Substitutions in a minibinder directed against a Rieske protein

The target was a Rieske (2Fe-2S) protein from Bacteroidota, or possibly one domain of it, with the sequence: MNRKKFIRSCGLACAGLIGTLPVMHSCTSSRLIPGTISGDELIIPLTAFETRNGNTVYQKKYIVVENERLKYPICIYRISEVEYSALWMRCTHQGTELQVFGERLQCPAHGSEFSRNGEVHEGPASEPLRTFQYRISGNNIHLSLKAI

The starting 93-residue minibinder had the sequence: DLEERREELRRRIKEEFRKINREFQRLFYEALKGKSPKERRRFRRAFSKFQEEFEELREFMLDNLDDDDDDFDEDLELVSYYMFKRFRRIFKQ

This is the structural model for those sequences.
């Protein structure tokens, strides 16, 4: 399917004109994941990064973890099979909740942007995001919620 | 040459999708004002799904630069038009 035909098909389905979406990426899943708090740790199964497309399992580049006890969500980027980056989704400018798009965390209030490691990419924010220490144990990531 | 043109198109796709997404983020941020915690969680879940779809559309365009690109600007306009229309359906009524 060429690009123009695919885009028109997606648009028609989104507008409700043809009633179905093209079956190109039927494995789309929400990146917003509920996490479990146990003691001072937030626990997330590694399978939260998995998405299925037919018989193939792909790895999500990031997830966003929420829990009722957390004021802000935590974004966890999967940098590699063995490296993750866990970031407090609170803008360091004025505390607005961040939003993720691709490899950037973006503040909708004043336009600050942060990289996958929490460093400032674009102001007015001038301080990096809070990060979380983590360990991999069995099939889970355990984030330490202790203040450092 | 052809590889330099493809790389320019990739950079342009990424930048245009970033700009469009910034507008979605702004509209979503405004839509959350005054909502209860339960309503905010419901809206956040819907917006996460919407952004996943938009990111997948971006990846599709990046993966298909080898096609005829004479109407590249028209493709971007169609993407913007349809995704804003979808946003309105999800978050307006």
């Amino acid at each position: 399917m060429n690009r123009k035909k695919f885009i028109r098909s997606c648009g028609l389905a989104c507008a409700g004109l043809i009633g179905t979406l093209p079956v190109m990426h039927s494995c789309t899943s929400s990146r917003l994941i509920p996490g479990t708090i146990s003691g001072d740790e937030l626990i997330i199964p590694l399978t939260a990064f998995e998405t299925r497309n037919g018989n193939t399992v792909y790895q999500k580049k990031y997830i966003v973890v929420e829990n009722e006890r957390l004021k802000y969500p935590i974004c966890i980027y999967r940098i590699s099979e063995v490296e993750y980056s866990a970031l407090w989704m609170r803008c360091t400018h004025q505390g607005t909740e961040l939003q993720v798009f691709g490899e950037r965390l973006q503040c909708p209030a004043h336009g600050s942007e942060f990289s996958r490691n929490g460093e400032v990419h674009e102001g007015p924010a001038s301080e990096p995001l809070r990060t979380f220490q983590y360990r991999i144990s069995g099939n889970n990531i355990h984030l330490s919620l202790k203040a450092i | 040459d052809l590889e330099e043109r493809r790389e320019e198109l990739r950079r342009r796709i990424k930048e245009e999708f970033r700009k469009i997404n910034r507008e979605f983020q702004r509209l979503f941020y405004e839509a959350l004002k005054g909502k209860s915690p339960k309503e905010r969680r419901r809206f956040r879940r819907a917006f996460s799904k919407f952004q996943e779809e938009f990111e997948e559309l971006r990846e599709f365009m990046l993966d298909n630069l080898d096609d005829d690109d004479d109407d590249f600007d028209e493709d971007l306009e169609l993407v913007s038009y349809y995704m804003f229309k979808r946003f309105r359906r999800i978050f307006k009524q």

All structures and binding effects described here were computed rather than measured, and experiments might show something different.

The first mutant, K49Y with F60Y, was predicted to be neutral, so the starting design remained the parent. In binder helix 2, K49 had only grazed the target, whereas Y49 lay against target C27 and S29. Y60 kept the phenylalanine's contacts with target R3 and F6 and added a hydrogen bond to the M1 backbone, to no evident advantage.

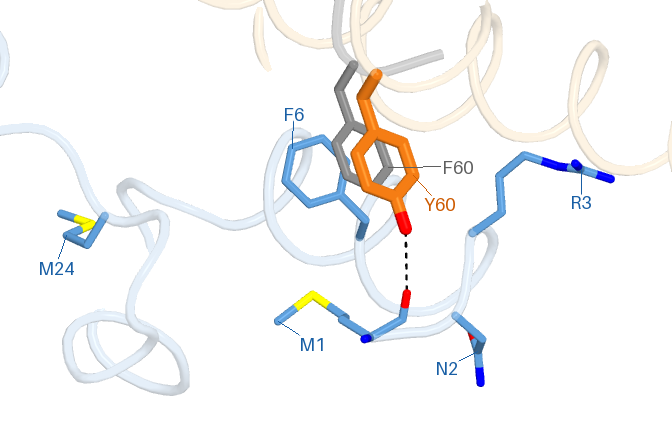
F60Y is shown near target M1, R3 and F6, with the old side chain gray, the new one orange and target residues blue. Throughout, dashed lines are the polar contacts of just the one model drawn; the text counts only contacts that most of the models share.

E52Q with E56K, both in helix 2, was computed to be unfavorable. E52 had rested against target S30 and R31 and hydrogen-bonded to the R31 backbone, while Q52 bonded only to the S29 backbone. Position 56, previously unengaged, gained target T28. The looser hold on this target loop may have mattered, but neither substitution was tested alone.

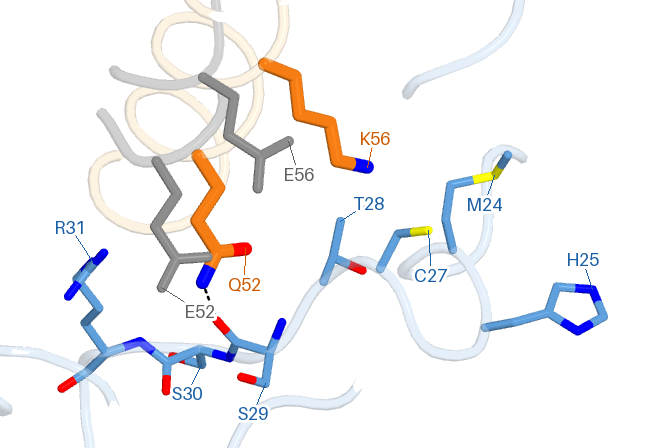
E52Q and E56K are shown with target T28, S29, S30 and R31.

The calculation also disfavored E52P with D75G. P52 still touched target R31 but made no hydrogen bond, and G75, in helix 3, gave up a salt bridge to target R3 and close contact with I7. The binder shifted on the target. Proline and glycine both tend to destabilize helices, which may have compounded these losses.

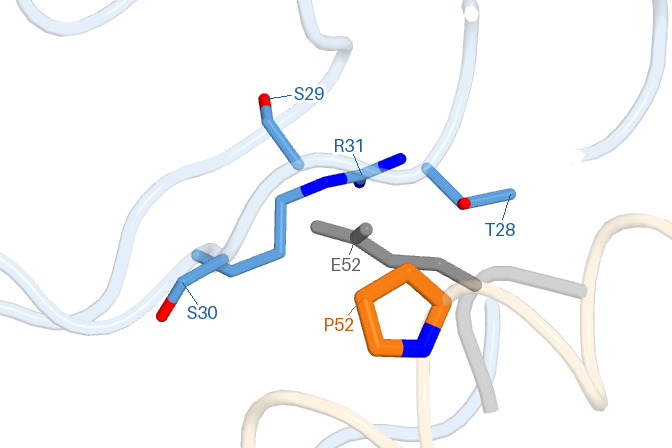
E52P is shown beside target residues T28 to R31.

The mutant carrying E55F and L78E was expected to be a weaker binder. E55, in helix 2, had formed a salt bridge with target R31 and hydrogen bonds with Y62 and the G102 backbone. Phenylalanine, which can make none of these, retained only contact with target F101, and the binder moved. In helix 3, E78 kept target I7 and gained a salt bridge to R3, apparently too little to compensate.

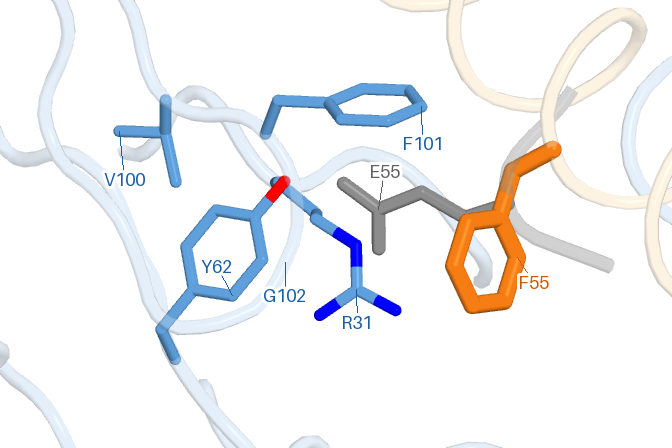
E55F is shown among target R31, Y62, F101 and G102.

E56D with D69E left predicted binding essentially unchanged. D56 picked up target S26, while lengthening the binder's loop residue D69 to glutamate removed its salt bridge with target R3. That pairing was either dispensable or offset by a new one between binder E74 and target K4.

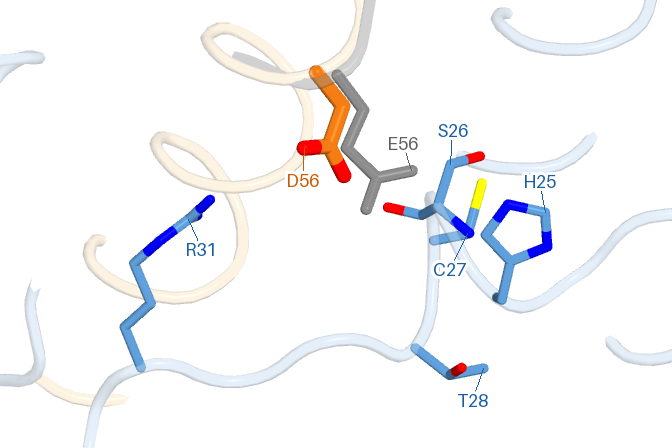
E56D is shown near target S26, C27 and T28.

Together, R18Q, E52R and D75E were predicted to be deleterious. In the parent, R18 of helix 1 had paired with target E113 and E122, E52 had held target S30 and R31, and D75 had paired with target R3. The mutant could not be placed reliably, so its contacts offered no explanation. Repulsion between the new arginine and target R31 was one possibility.

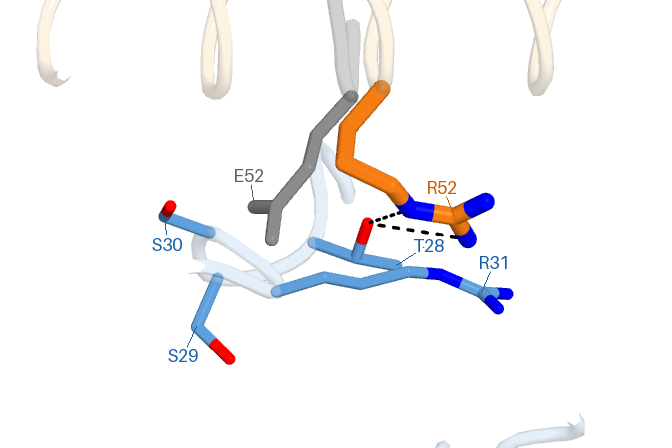
E52R is shown with target S29, S30 and R31.

The combination of R45I, F47H and E59Q in helix 2 was neither favored nor disfavored by the calculation. I45 lost the arginine's salt bridge to target E66 and most of its contact with L32, although binder R41 took over the pairing with E66, perhaps covering the loss. Position 47 only brushed target Q99 with either ring, and position 59 remained out of contact.

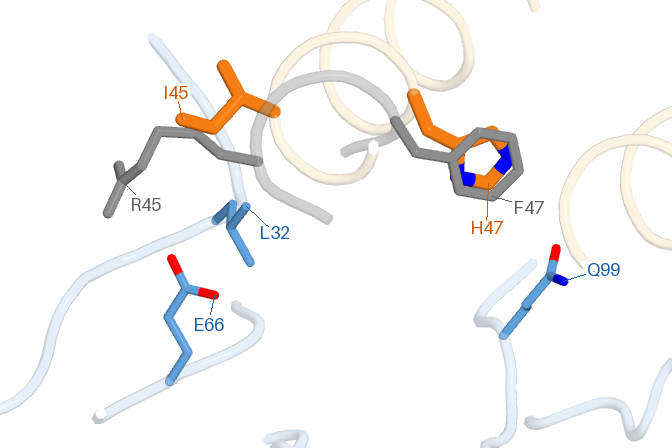
R45I and F47H are shown with target L32, E66 and Q99.

R18H with E56Q was computed to be neutral. Histidine exchanged the arginine's salt bridges for hydrogen bonds to target Q106 and E113, and Q56 scarcely reached target C27. A full positive charge at position 18 thus seemed unnecessary where other polar contacts could replace it.

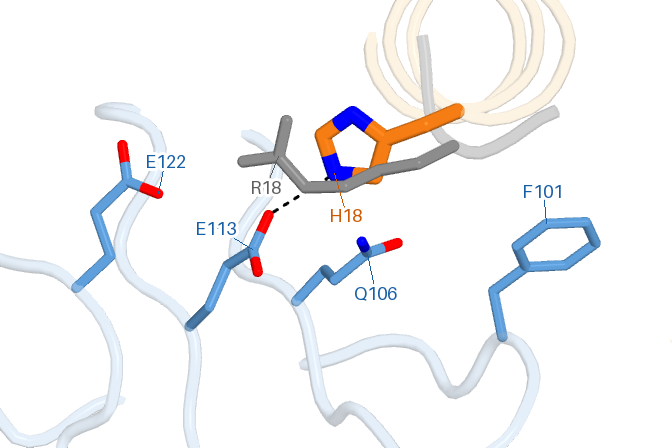
R18H is shown near target Q106, E113 and E122.

Introducing R18K, E55V and Y82L was expected to hurt binding. K18 lay against target F101 without the former salt bridges, and V55 made no lasting contact. L82, in helix 3, kept target G11 and added I7. As with E55F, a nonpolar residue had dismantled the polar network around target R31, Y62 and G102, making position 55 a likely, though unproven, source of the decline.

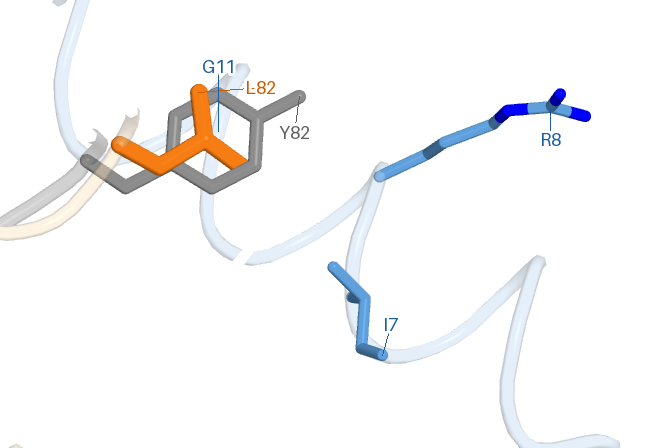
Y82L is shown beside target I7, R8 and G11.

Q25N with D75V was favored by the calculation and became the new parent. In helix 1, the shorter N25 preserved contact with target Q99 and a hydrogen bond to Q106. V75 traded the salt bridge to target R3 for packing against F6, I7 and C10, a nonpolar patch suited to valine. The binder also shifted, its R18 leaving target E113 and E122 for R104 and Q106, so the gain could not be assigned to either substitution.

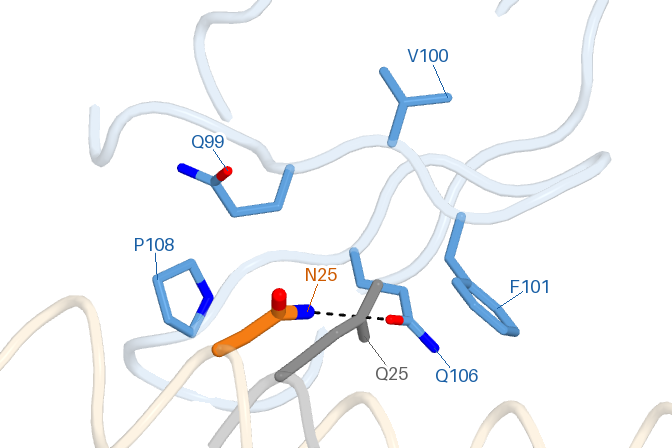
Q25N is shown with target Q99, Q106 and P108.

On this parent, S48V with E52Q was predicted to be beneficial, and both were carried forward. In helix 2, S48 had touched only target L32, whereas the bulkier, nonpolar valine reached R31 as well. Q52 replaced the glutamate's hydrogen bond to target S30 with bonds to the S29 and R31 backbone. An amide suits exposed backbone because it both donates and accepts hydrogen bonds, but E52Q had also appeared in a disfavored mutant, so any benefit probably depended on context.

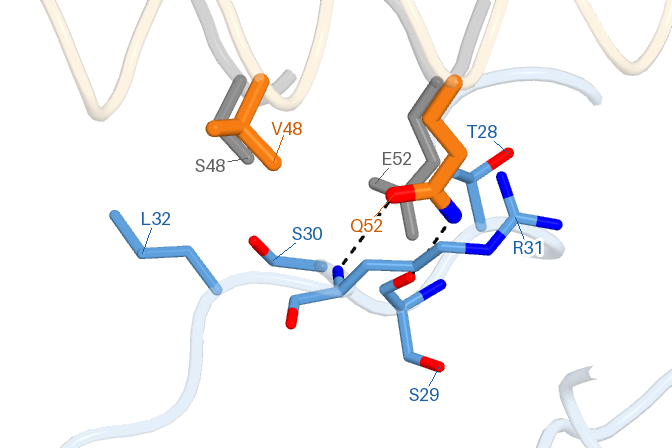
S48V and E52Q are shown along target S29, S30, R31 and L32.

N21A, Q52E and E53D together had little predicted effect. A21, in helix 1, stayed against target F101 but lost the asparagine's hydrogen bond to Q106. E52 kept the bond to the backbone of target R31 without that to S29, and position 53 remained unengaged. Tolerance of this reversion suggested that V48 had contributed to the preceding gain.

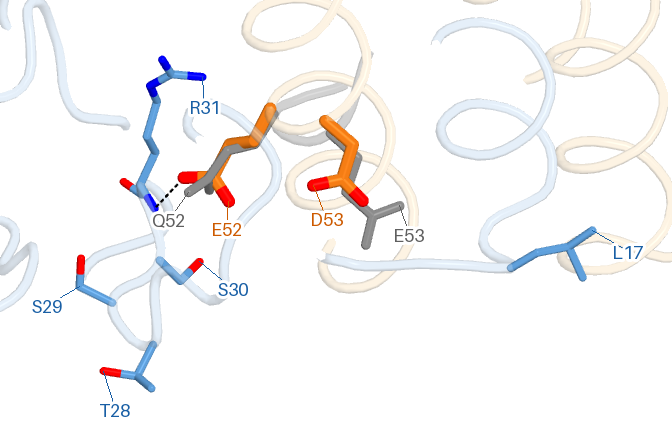
Q52E and E53D are shown with target L17, S29 and R31.

The mutant combining N21A, R22M and D66L was expected to be a stronger binder and replaced the parent. A21 again kept only target F101. Its neighbor R22 had paired with target E113 and E122, whereas the flexible methionine lay across Q106, G111 and E113. In the binder loop, where D66 had made no stable contact, leucine met target M1, N2 and F6. The added packing plausibly outweighed the lost polar interactions, which are often worth little when exposed to water.

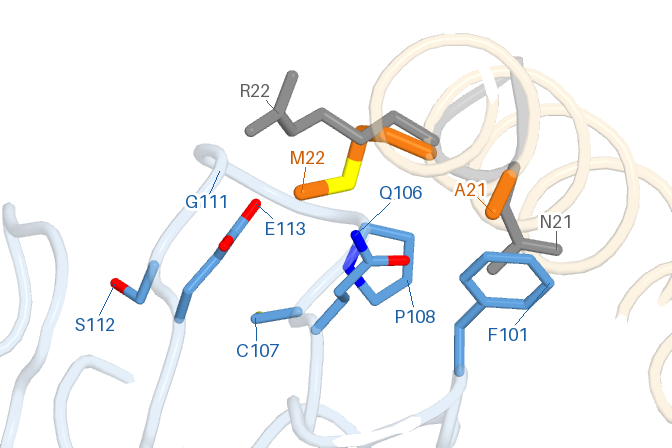
N21A and R22M are shown with target F101, Q106, G111 and E113.

K49E, E56L and L57V, all in helix 2, were jointly predicted to be neutral. E49 lost the lysine's hydrogen bond to the backbone of target T28, and position 56 remained peripheral. L57 had packed against target M24 and L21, while V57 merely skimmed C14 and L17 as the binder shifted. The contacts did not explain why these losses cost so little.

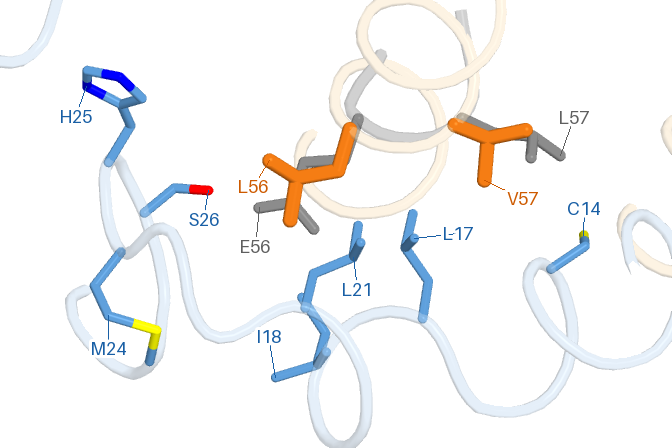
E56L and L57V are shown near target C14, L17, L21 and M24.

The calculation likewise found little change for E53D, V75D and V79T. D53 lost the glutamate's contact with target M24, and position 79 stayed at the edge of target L12. V75 had by now come to lie against target R3 and F6, whereas aspartate formed a salt bridge with R8 and touched L12. This end of the target thus appeared to offer partners for either a nonpolar or an acidic residue.

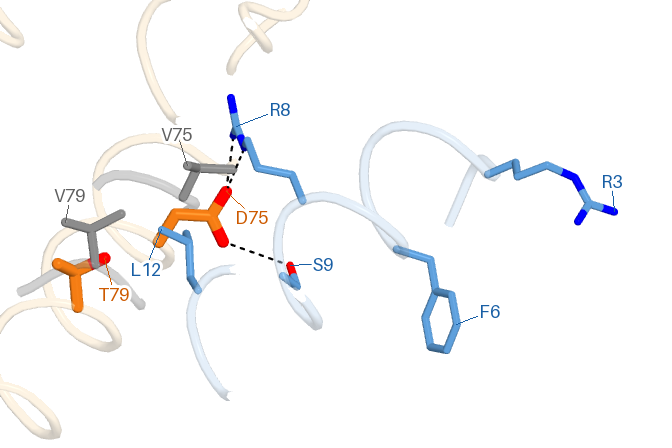
V75D and V79T are shown with target R3, F6, R8 and L12.

L57V with L66K and Y82L was expected neither to help nor to hurt. V57 settled against target C14 and L17 in place of L21 and M24. K66 retained target M1 and F6 and hydrogen-bonded to the M1 backbone. L82 exchanged the tyrosine's contacts with target A15, G19 and L21 for one with C14. The new contacts may simply have balanced the old.

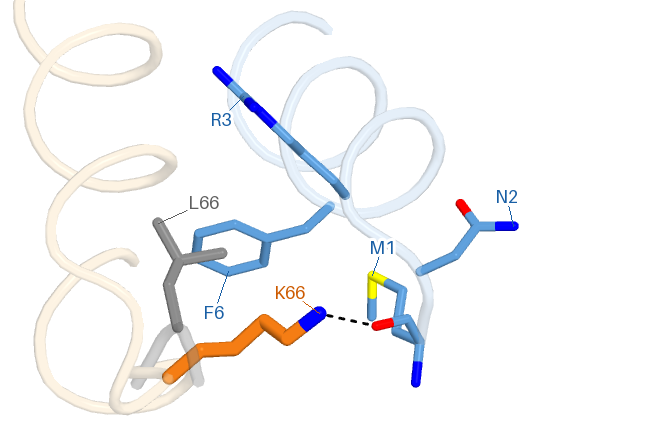
L66K is shown beside target M1, N2, R3 and F6.

Combining K49E, E56K and L66K was also computed to be neutral. Position 49 moved from target T28 to S30, while the previously marginal position 56 supplied its own hydrogen bond to T28. The binder shifted, and K66 kept none of the leucine's contacts, suggesting that packing against the target's first few residues was not essential.

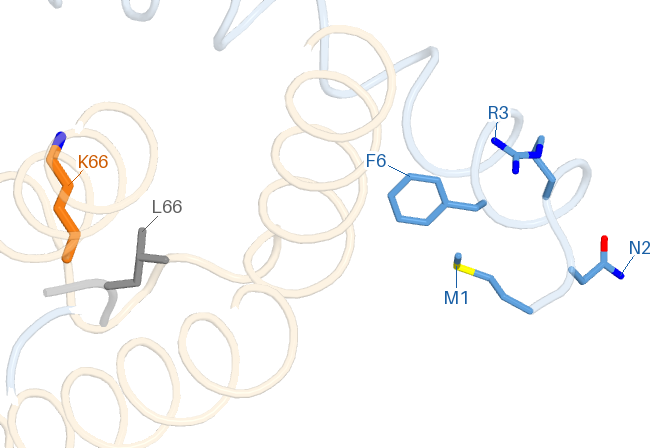
L66K is shown with the target's N-terminal residues M1, N2, R3 and F6.

F54L, V75D and M83F together were computed to be favorable and were retained. L54, in helix 2, packed against target F101 as the phenylalanine had, and position 83, in helix 3, made no persistent contact before or after. D75 again left target R3 and F6 for L12 and a salt bridge with R8. The binder shifted, bringing its M22 against target C107 and its N25 against target P108. Since V75D had also occurred in a neutral mutant, altered packing within the binder may have contributed, although no substitution was isolated.

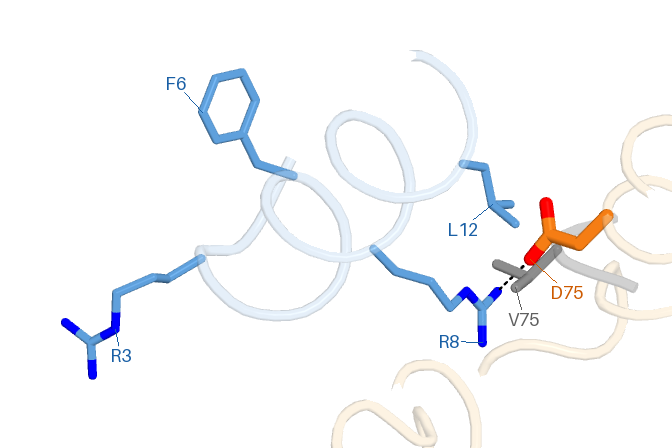
V75D is shown among target R3, F6, R8 and L12.

This mutant was the best design overall and was expected to be a far stronger binder than the starting one, with a confidently modelled interface. It carried N21A, R22M, Q25N, S48V, E52Q, F54L, D66L and M83F, position 75 having returned to aspartate.

Its sequence was: DLEERREELRRRIKEEFRKIAMEFNRLFYEALKGKSPKERRRFRRAFVKFQQELEELREFMLDNLLDDDDDFDEDLELVSYYFFKRFRRIFKQ

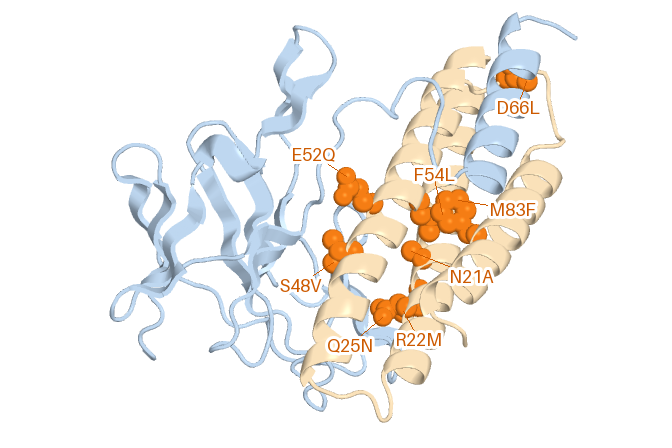
The final complex is shown with the target pale blue, the binder pale orange and the side chains that differ from the start as orange spheres.

Taken together, the predictions favored a binder whose first two helices covered the target's strands and adjoining loops. Target F101 was surrounded by nonpolar side chains at binder positions 17, 21 and 54, together with E55 and R58. The preferred helix 1 had methionine at 22, spread over target Q106, C107, G111 and E113, a short amide at 25 beside target Q99 and Q106, and the original tyrosine at 29 against target P108. Along target S29 to L32, the calculation favored a small nonpolar residue at binder position 48 and glutamine or glutamate at 52 to hydrogen-bond with the backbone. Glutamate at 55, matched to target R31, Y62 and G102, appeared especially worth preserving, and binder R44, never varied, paired with target E66 and E97.

The predictions disfavored mutants with nonpolar residues at 55, proline or arginine at 52, or glycine at 75, although all these preferences were inferred from combined substitutions. Binder position 75 accepted valine or aspartate, each with its own partners. Other contacts with the target's N-terminal segment rearranged readily, often without predicted consequence, and so seemed a less dependable basis for design than those around target R31, F101 and Q106.